The target is a nucleotide kinase from Caudoviricetes.

Target sequence: MDTKQFLEGQAKIEDERLQNLKESIIDTSIKLMNTPNIDFKNQSVYLNKLGEDIFILEHEYGKETEITIPDHYSGAVDVISFIEKNSEYSDFNACLIFNIIKYTTRLGRKDEEVKEISKIKNYYLRLKNHIVVGNSLG

Starting binder sequence: SPLKDKLKKLVKDLINAIKELIDAIKKADGKRIRKTFFKVIGALTRVMAQSAKTAWHVGDAESIRFHDDLMKLV

This is the structural model for those sequences.
């Protein structure tokens, strides 16, 4: 096996790994969205698996990313925060999960993969916090 | 294709959810408007996920164009 053949084989394996990871994130996100709010066990299972997948995505395909929360000092109301304040607990989960899936499907369609991975991570962290807070209040 | 069939079903579910939202709006039923809005969000999420999987695994021009067009709208 010459150097070119080896490098092409490694690139194919890496492409397949990224694709498998994207599909795992999407599948786990749908399972989490379909999990009843009182099913704390499966909520935790899918939330943890989603977090593990996103960690791998960041580590292997992204640069170290900052967790970005919209700057409230600008005076702008974040649409996601407004929806969070004005929706029932489970309704808001769907909005966050929509965005996780949206940015996961966009990976590899643009040159700015680091920005897309950062968005995926940010929406996941908001989802995790919303679930943790919701379970404490309920 | 089972993937294309599932996508078609999910699109029908989305259309029905949108019709329910429109009906709630016509009747000025505020609680039902909020409920059906988030039902539409969930249905759209399922369509988006399935469109990606169908484009990736079936890979025909129709499936790819549908997914690409959908991602332009969201």
């Amino acid at each position: 096996m010459d150097t070119k053949q080896f490098l092409e084989g490694q690139a194919k394996i890496e492409d397949e790994r990224l694709q498998n990871l994207k599909e795992s994130i999407i599948d786990t996100s749908i399972k989490l969205m379909n999990t009843p709010n009182i099913d704390f066990k499966n909520q935790s299972v899918y939330l943890n698996k989603l977090g593990e997948d996103i960690f791998i995505l960041e580590h292997e395909y992204g640069k170290e990313t900052e967790i970005t929360i919209p700057d409230h000092y600008s005076g702008a109301v974040d649409v996601i925060s407004f929806i969070e304040k004005n929706s029932e607990y489970s309704d808001f989960n769907a909005c966050l999960i929509f965005n996780i899936i949206k940015y996961t499907t966009r990976l590899g369609r643009k040159d700015e993969e680091v920005k897309e991975i950062s968005k995926i991570k940010n929406y996941y962290l908001r989802l995790k916090n919303h679930i943790v807070v919701g379970n404490s209040l309920g | 294709s089972p993937l294309k069939d599932k996508l078609k079903k999910l699109v029908k579910d989305l259309i029905n959810a949108i019709k329910e939202l429109i009906d709630a709006i016509k009747k000025a039923d505020g609680k039902r408007i909020r409920k059906t809005f988030f039902k539409v969000i969930g249905a759209l999420t399922r369509v988006m996920a399935q469109s990606a999987k169908t484009a990736w695994h079936v890979g025909d021009a129709e499936s790819i164009r549908f997914h690409d067009d959908l991602m332009k709208l969201v």

All structures and binding outcomes here are computed predictions, not laboratory measurements.

Were the binder to take on A52G, its predicted binding would stay about the same. Alanine 52, in the binder's second helix, rests against target T105. Glycine has no side chain to keep that contact, although binder M71 now reaches T105. The methyl group appears dispensable, and the starting design remains the template.

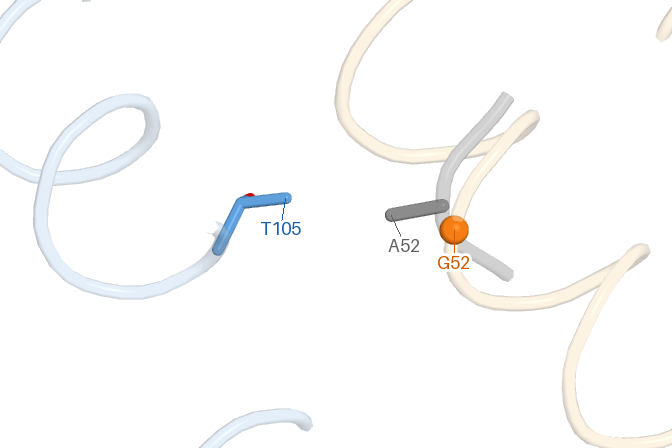
A52G beside target T105, with the old side chain in gray, the new one in orange and target residues in blue. The close-ups each come from a single predicted structure, whose polar contacts are dashed; the text counts only contacts that most of the models share.

F38Y+A52N seems to diminish affinity sharply in the model. Binder F38 lies against target I83, S87, D91 and C95. Tyrosine hydrogen-bonds to S87 but loses I83, and nearby binder I41 shifts from target A94 and C95 to F98. Binder N52 trades T105 for a hydrogen bond to target Q19. New hydrogen bonds may not repay disturbed nonpolar packing, though neither substitution can be blamed alone.

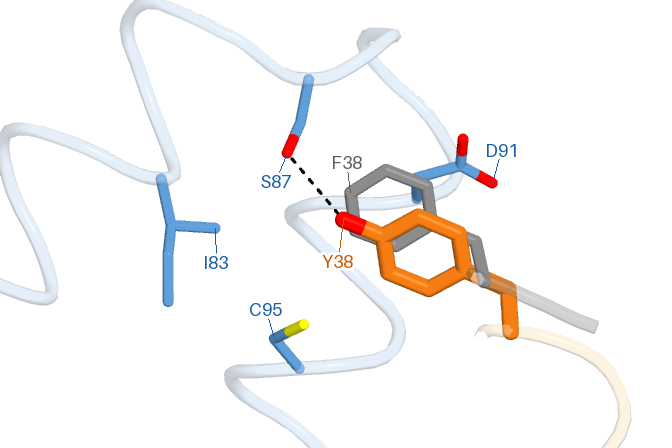
F38Y with target I83, S87, D91 and C95.

Against the template, H57F likely loses on binding. Binder H57 both touches target E23 and hydrogen-bonds to it. Phenylalanine keeps the touch but has no donor to offer the carboxylate, which plausibly accounts for the loss.

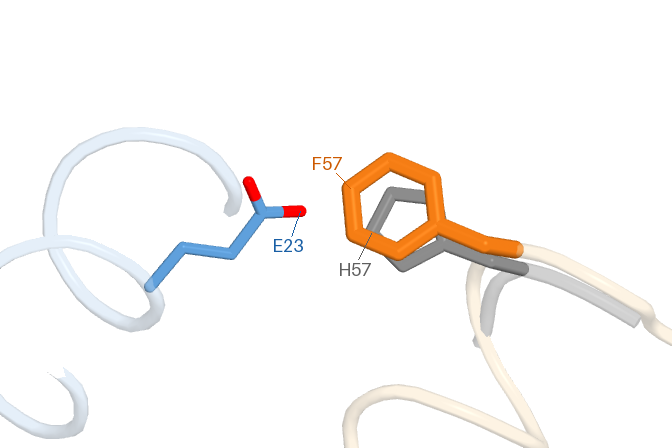
H57F with target E23.

Were the binder to take on W56R, the predicted result would be an improvement in binding. The tryptophan lies across target Q19, K22, E23 and I26. Arginine gives up K22 and I26 but forms salt bridges with E16 and E23 and hydrogen bonds to N20 and the Q19 backbone. A long, positive side chain appears well matched to this acidic, polar stretch of helix. This design becomes the template.

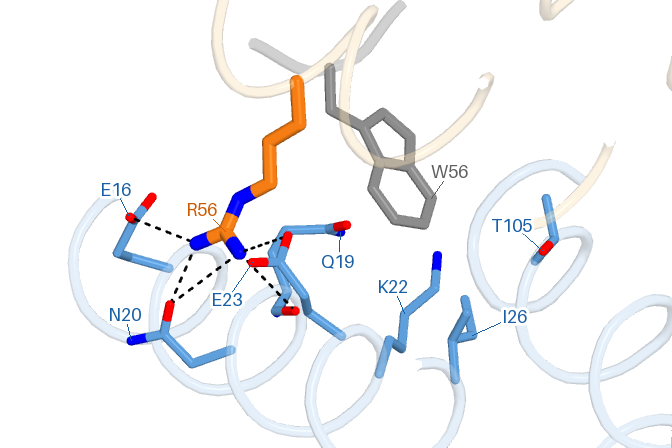
W56R among target E16, Q19, N20, K22, E23, I26 and T105.

I41V+A52E seems to weaken predicted affinity greatly, leaving no reliable model of the complex. In the template, binder I41 sits against target A94 and C95, while A52 only grazes T105. Valine shortens a nonpolar contact, and glutamate may bring negative charge too near target E23, but without a dependable structure both explanations are conjecture.

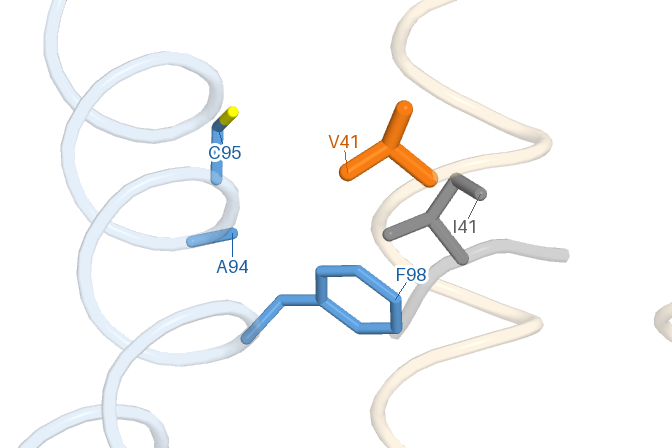
I41V with target A94, C95 and F98.

Against the template, F38L+I41M likely loses on binding by a wide margin. Binder L38 keeps target D91 but lets go of C95, and M41 leaves A94 and C95 for F98. Both replacements are hydrophobic, yet neither covers C95, suggesting that shape matters here as well as greasiness.

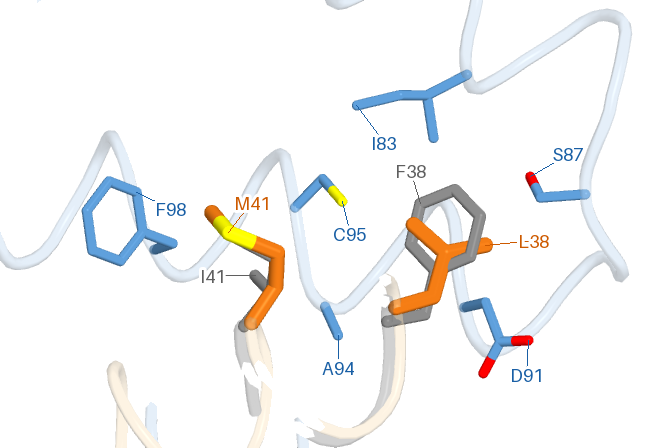
F38L+I41M with target I83, S87, D91, A94, C95 and F98.

With G42R+H57Y, the expected result would be essentially no change in binding. Binder G42 scarcely reaches target M33, whereas arginine lies along M33 and A94 and forms a salt bridge with D91. Binder Y57 keeps the hydrogen bond to target E23 that phenylalanine could not make. Binder A49 loses target I101, but the contacts do not settle why the additions bring no net gain. Neither substitution is kept from this design.

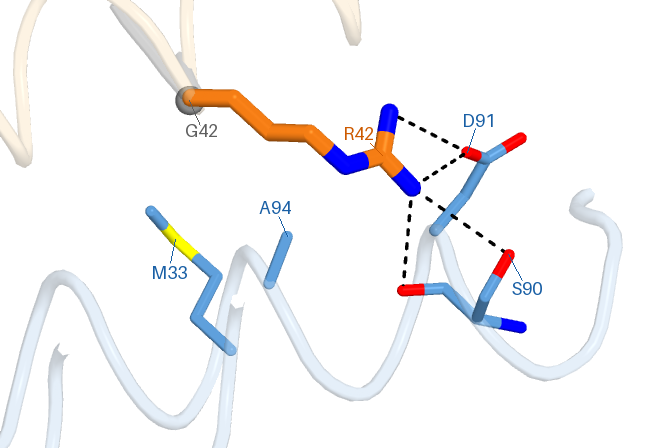
G42R with target M33, S90, D91 and A94.

R56Y seems to diminish affinity markedly in the prediction. Tyrosine touches only target Q19, giving up the arginine's salt bridges and hydrogen bonds, and binder K53 loses contact with target E23. This template appears to depend heavily on that polar network.

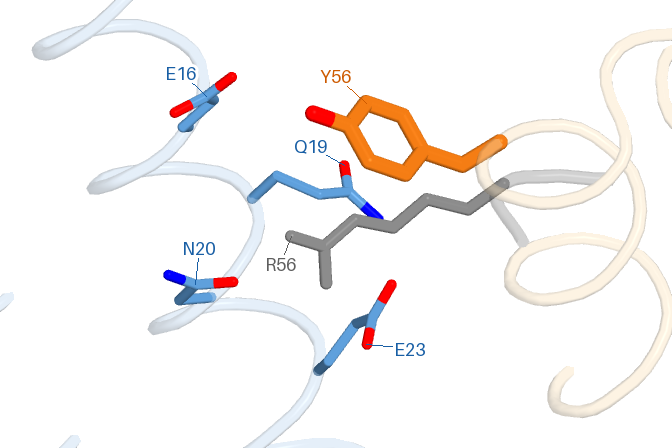
R56Y with target E16, Q19, N20 and E23.

Against the template, F38V+R56Q likely loses heavily on binding, and the binder can no longer be placed with confidence. Valine is much smaller than the ring that meets target D91 and C95, and neutral glutamine cannot form salt bridges with target E16 and E23. Either change, or both, could be responsible.

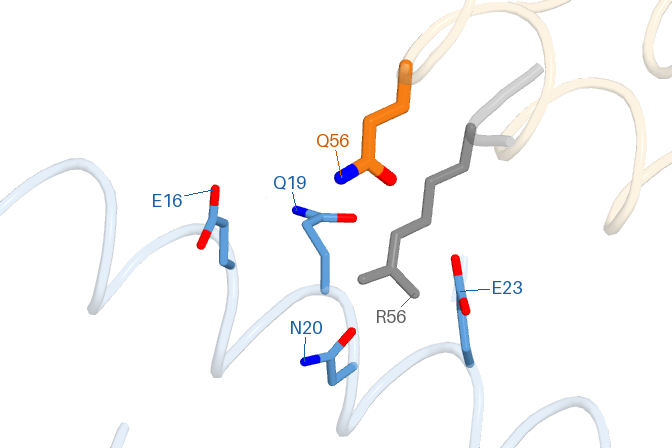
R56Q with target E16, Q19, N20 and E23.

Were the binder to take on T45D, the predicted result would be a large loss of binding, again without a trustworthy complex. Binder T45 nestles against target M33 and F98. Aspartate would put a charge among nonpolar side chains, where shedding its water is probably too costly.

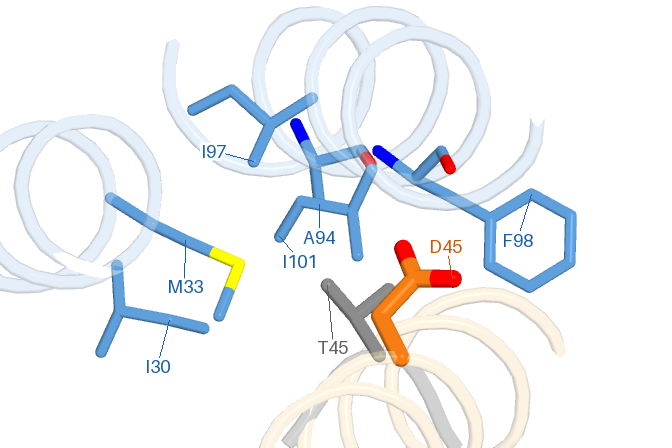
T45D laid onto the template's pose, with target I30, M33, A94, I97, F98 and I101.

G42R+A52W seems to enhance affinity in the model. Binder R42 again adds contacts with target M33, A94 and D91. Where A52 only brushes target T105, tryptophan spans K22, E23, I26 and T105, recovering surface that W56 once covered. Binder H67 also replaces M71 against T105. Since G42R only ties when paired with H57Y, the large ring is a tempting explanation, but neither substitution is tested alone. Both enter the template, alongside R56.

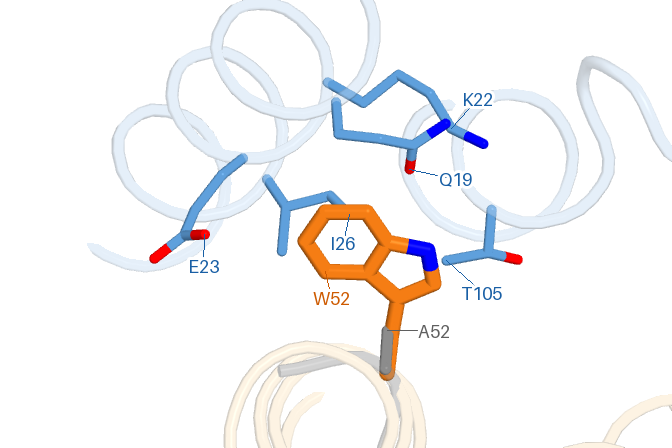
A52W with target Q19, K22, E23, I26 and T105.

Against this template, H57S+V74Q likely loses a great deal of binding. Serine appears too short to hold target E23 as H57 does. At the binder's C-terminus, V74 touches target F98 and makes a backbone hydrogen bond to K102, while glutamine keeps no stable contact. Widely separated attachments go together, so their shares of the loss are unknown.

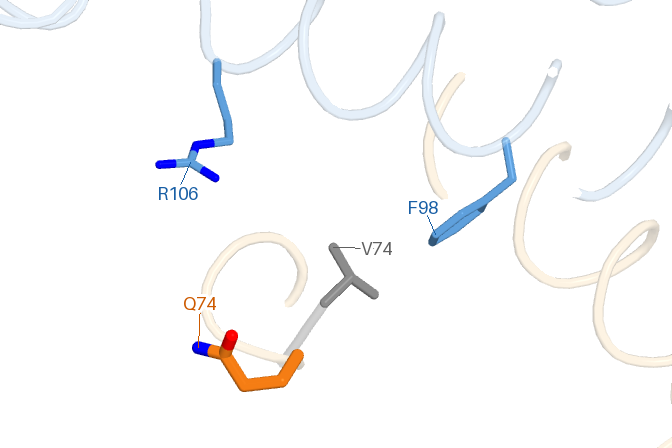
V74Q with target F98 and R106.

Were the present template to take on R56Y, predicted binding would hardly change. As before, tyrosine keeps only target Q19, but this time binder K53 gains a salt bridge with target E23. That bridge, together with the contacts of binder R42 and W52, may make R56 less necessary. The same substitution can thus be costly in one background and neutral in another. The template keeps R56.

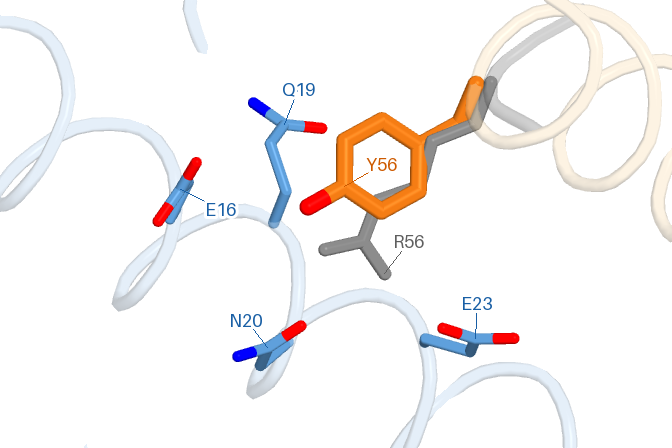
R56Y with target E16, Q19, N20 and E23.

L44I+H67Y seems to leave predicted affinity intact. Binder I44 meets target F98 just as leucine does. In the binder's third helix, Y67 keeps the histidine's contact with target T105 and adds a hydrogen bond to its backbone. That bond may simply replace one to water, and the template stands.

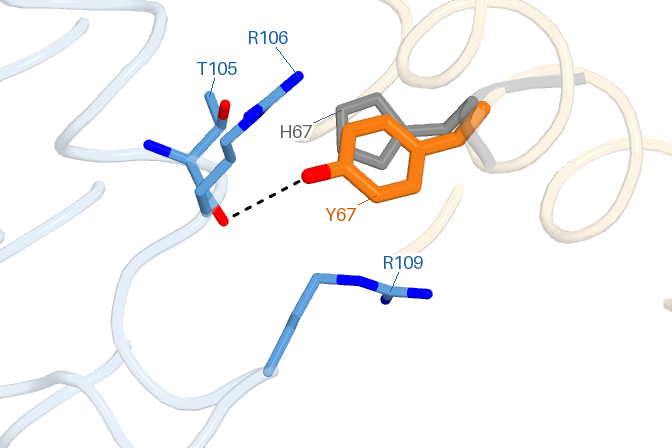
H67Y with target T105, R106 and R109.

Against the template, A49K likely loses badly on binding, with no dependable bound arrangement. Binder A49 fits against target I30 and I101. A long, charged lysine probably finds neither room nor solvation between these isoleucines, even with acidic target D27 nearby.

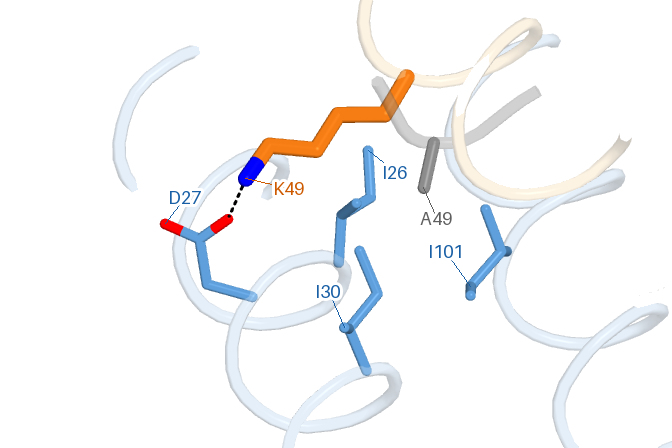
A49K with target I26, D27, I30 and I101.

With M48L, the expected result would be no appreciable change in binding. Binder M48 touches target F98, I101 and K102, and leucine retains all but F98. Binder M71 meanwhile moves from target K102 to T105. A similarly sized hydrophobic residue seems adequate, but the template keeps methionine.

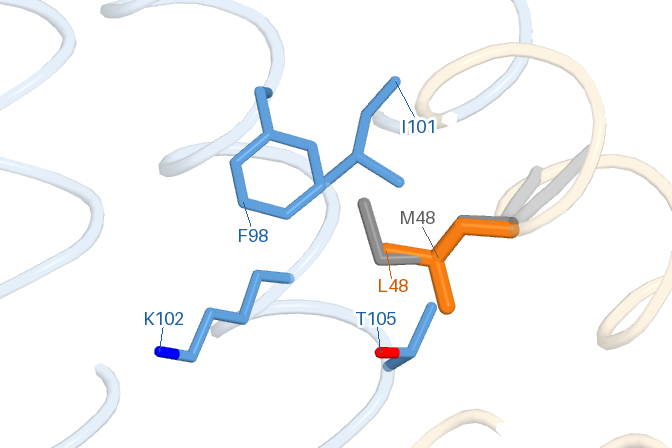
M48L with target F98, I101, K102 and T105.

L44P+K53R seems to preserve affinity in the model. Proline only skims target F98, and arginine gives up the lysine's salt bridge to target D27 for glancing contacts with E23, I26 and D27. Binder F38 also shifts from target D91 and C95 to Y89. The contacts do not explain the tie, and since proline usually strains a helix, it deserves caution. Neither substitution is kept.

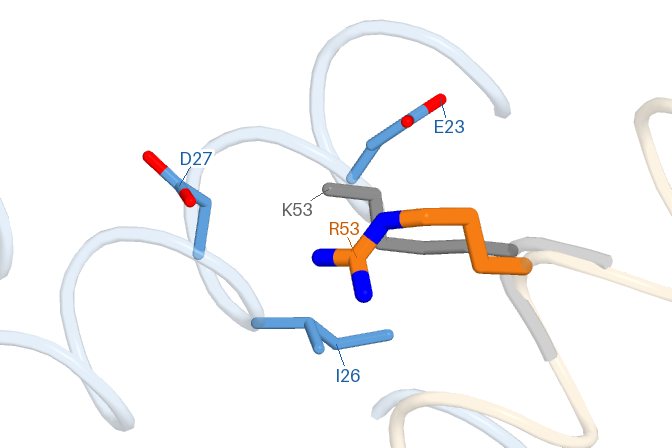
K53R with target E23, I26 and D27.

Against the template, L44V likely ties on binding. The shorter valine still reaches target F98. Together with the isoleucine and proline designs, this suggests that binder position 44 makes few demands. Leucine stays.

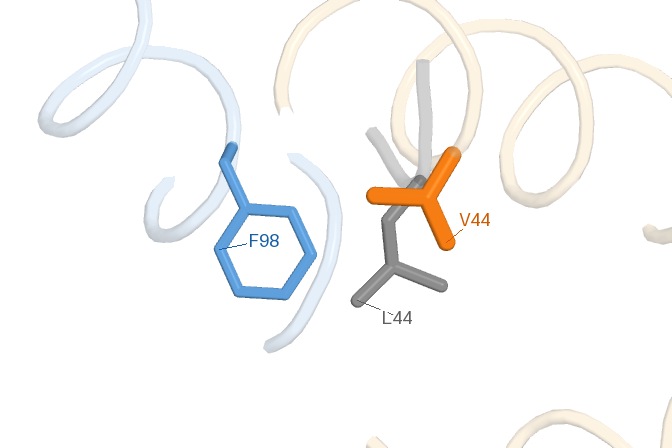
L44V with target F98.

Were the binder to take on R56M, predicted binding would be about unchanged. Methionine exchanges the arginine's polar network for contacts with target Q10 and Q19. As with tyrosine in this template, binder K53 gains a salt bridge with target E23, which may compensate. The template is retained.

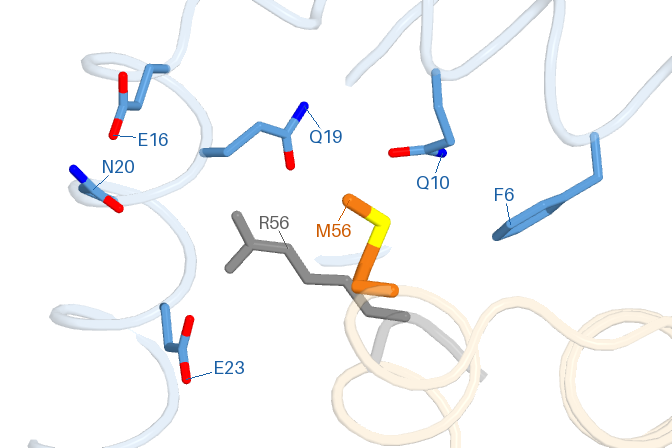
R56M with target F6, Q10, E16, Q19, N20 and E23.

The best design overall is G42R+A52W+W56R, which has a confidently modelled interface and is predicted to bind far better than the starting design.

Final binder sequence: SPLKDKLKKLVKDLINAIKELIDAIKKADGKRIRKTFFKVIRALTRVMAQSWKTARHVGDAESIRFHDDLMKLV

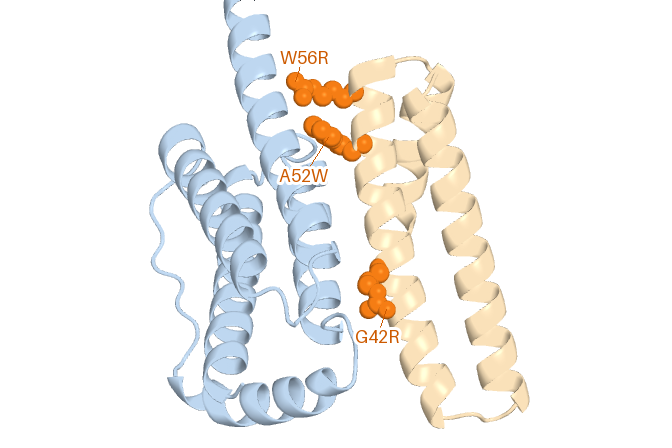
The final complex, with the target in pale blue, the binder in pale orange and the side chains that differ from the start as orange spheres.

The predictions favor a binder whose second helix lays a close-fitting, uncharged face on target I30, M33, A94, C95, F98 and I101. Binder T45 and A49 are best kept small and neutral, since a charged substitution at either is very costly. F38 and I41 are worth retaining, although the evidence comes only from paired substitutions. Positions 44 and 48 accept other nonpolar side chains.

Around that core, the models favor a large aromatic at binder position 52, against target K22, E23, I26 and T105, together with arginine at 42, reaching target D91. The acidic stretch of target E16, E23 and D27 suits positive or hydrogen-bonding partners: lysine at binder position 53, arginine at 56, and a donor with enough reach, such as histidine or tyrosine, at 57. R56 matters less once R42 and W52 are present. At the binder's C-terminal end, the favored design keeps D68 paired with target R109, M71 against K102 and R106, and V74 on F98.

The predictions argue against burying charge at binder positions 45 and 49, removing the donor at 57, and trading established nonpolar packing for an extra hydrogen bond.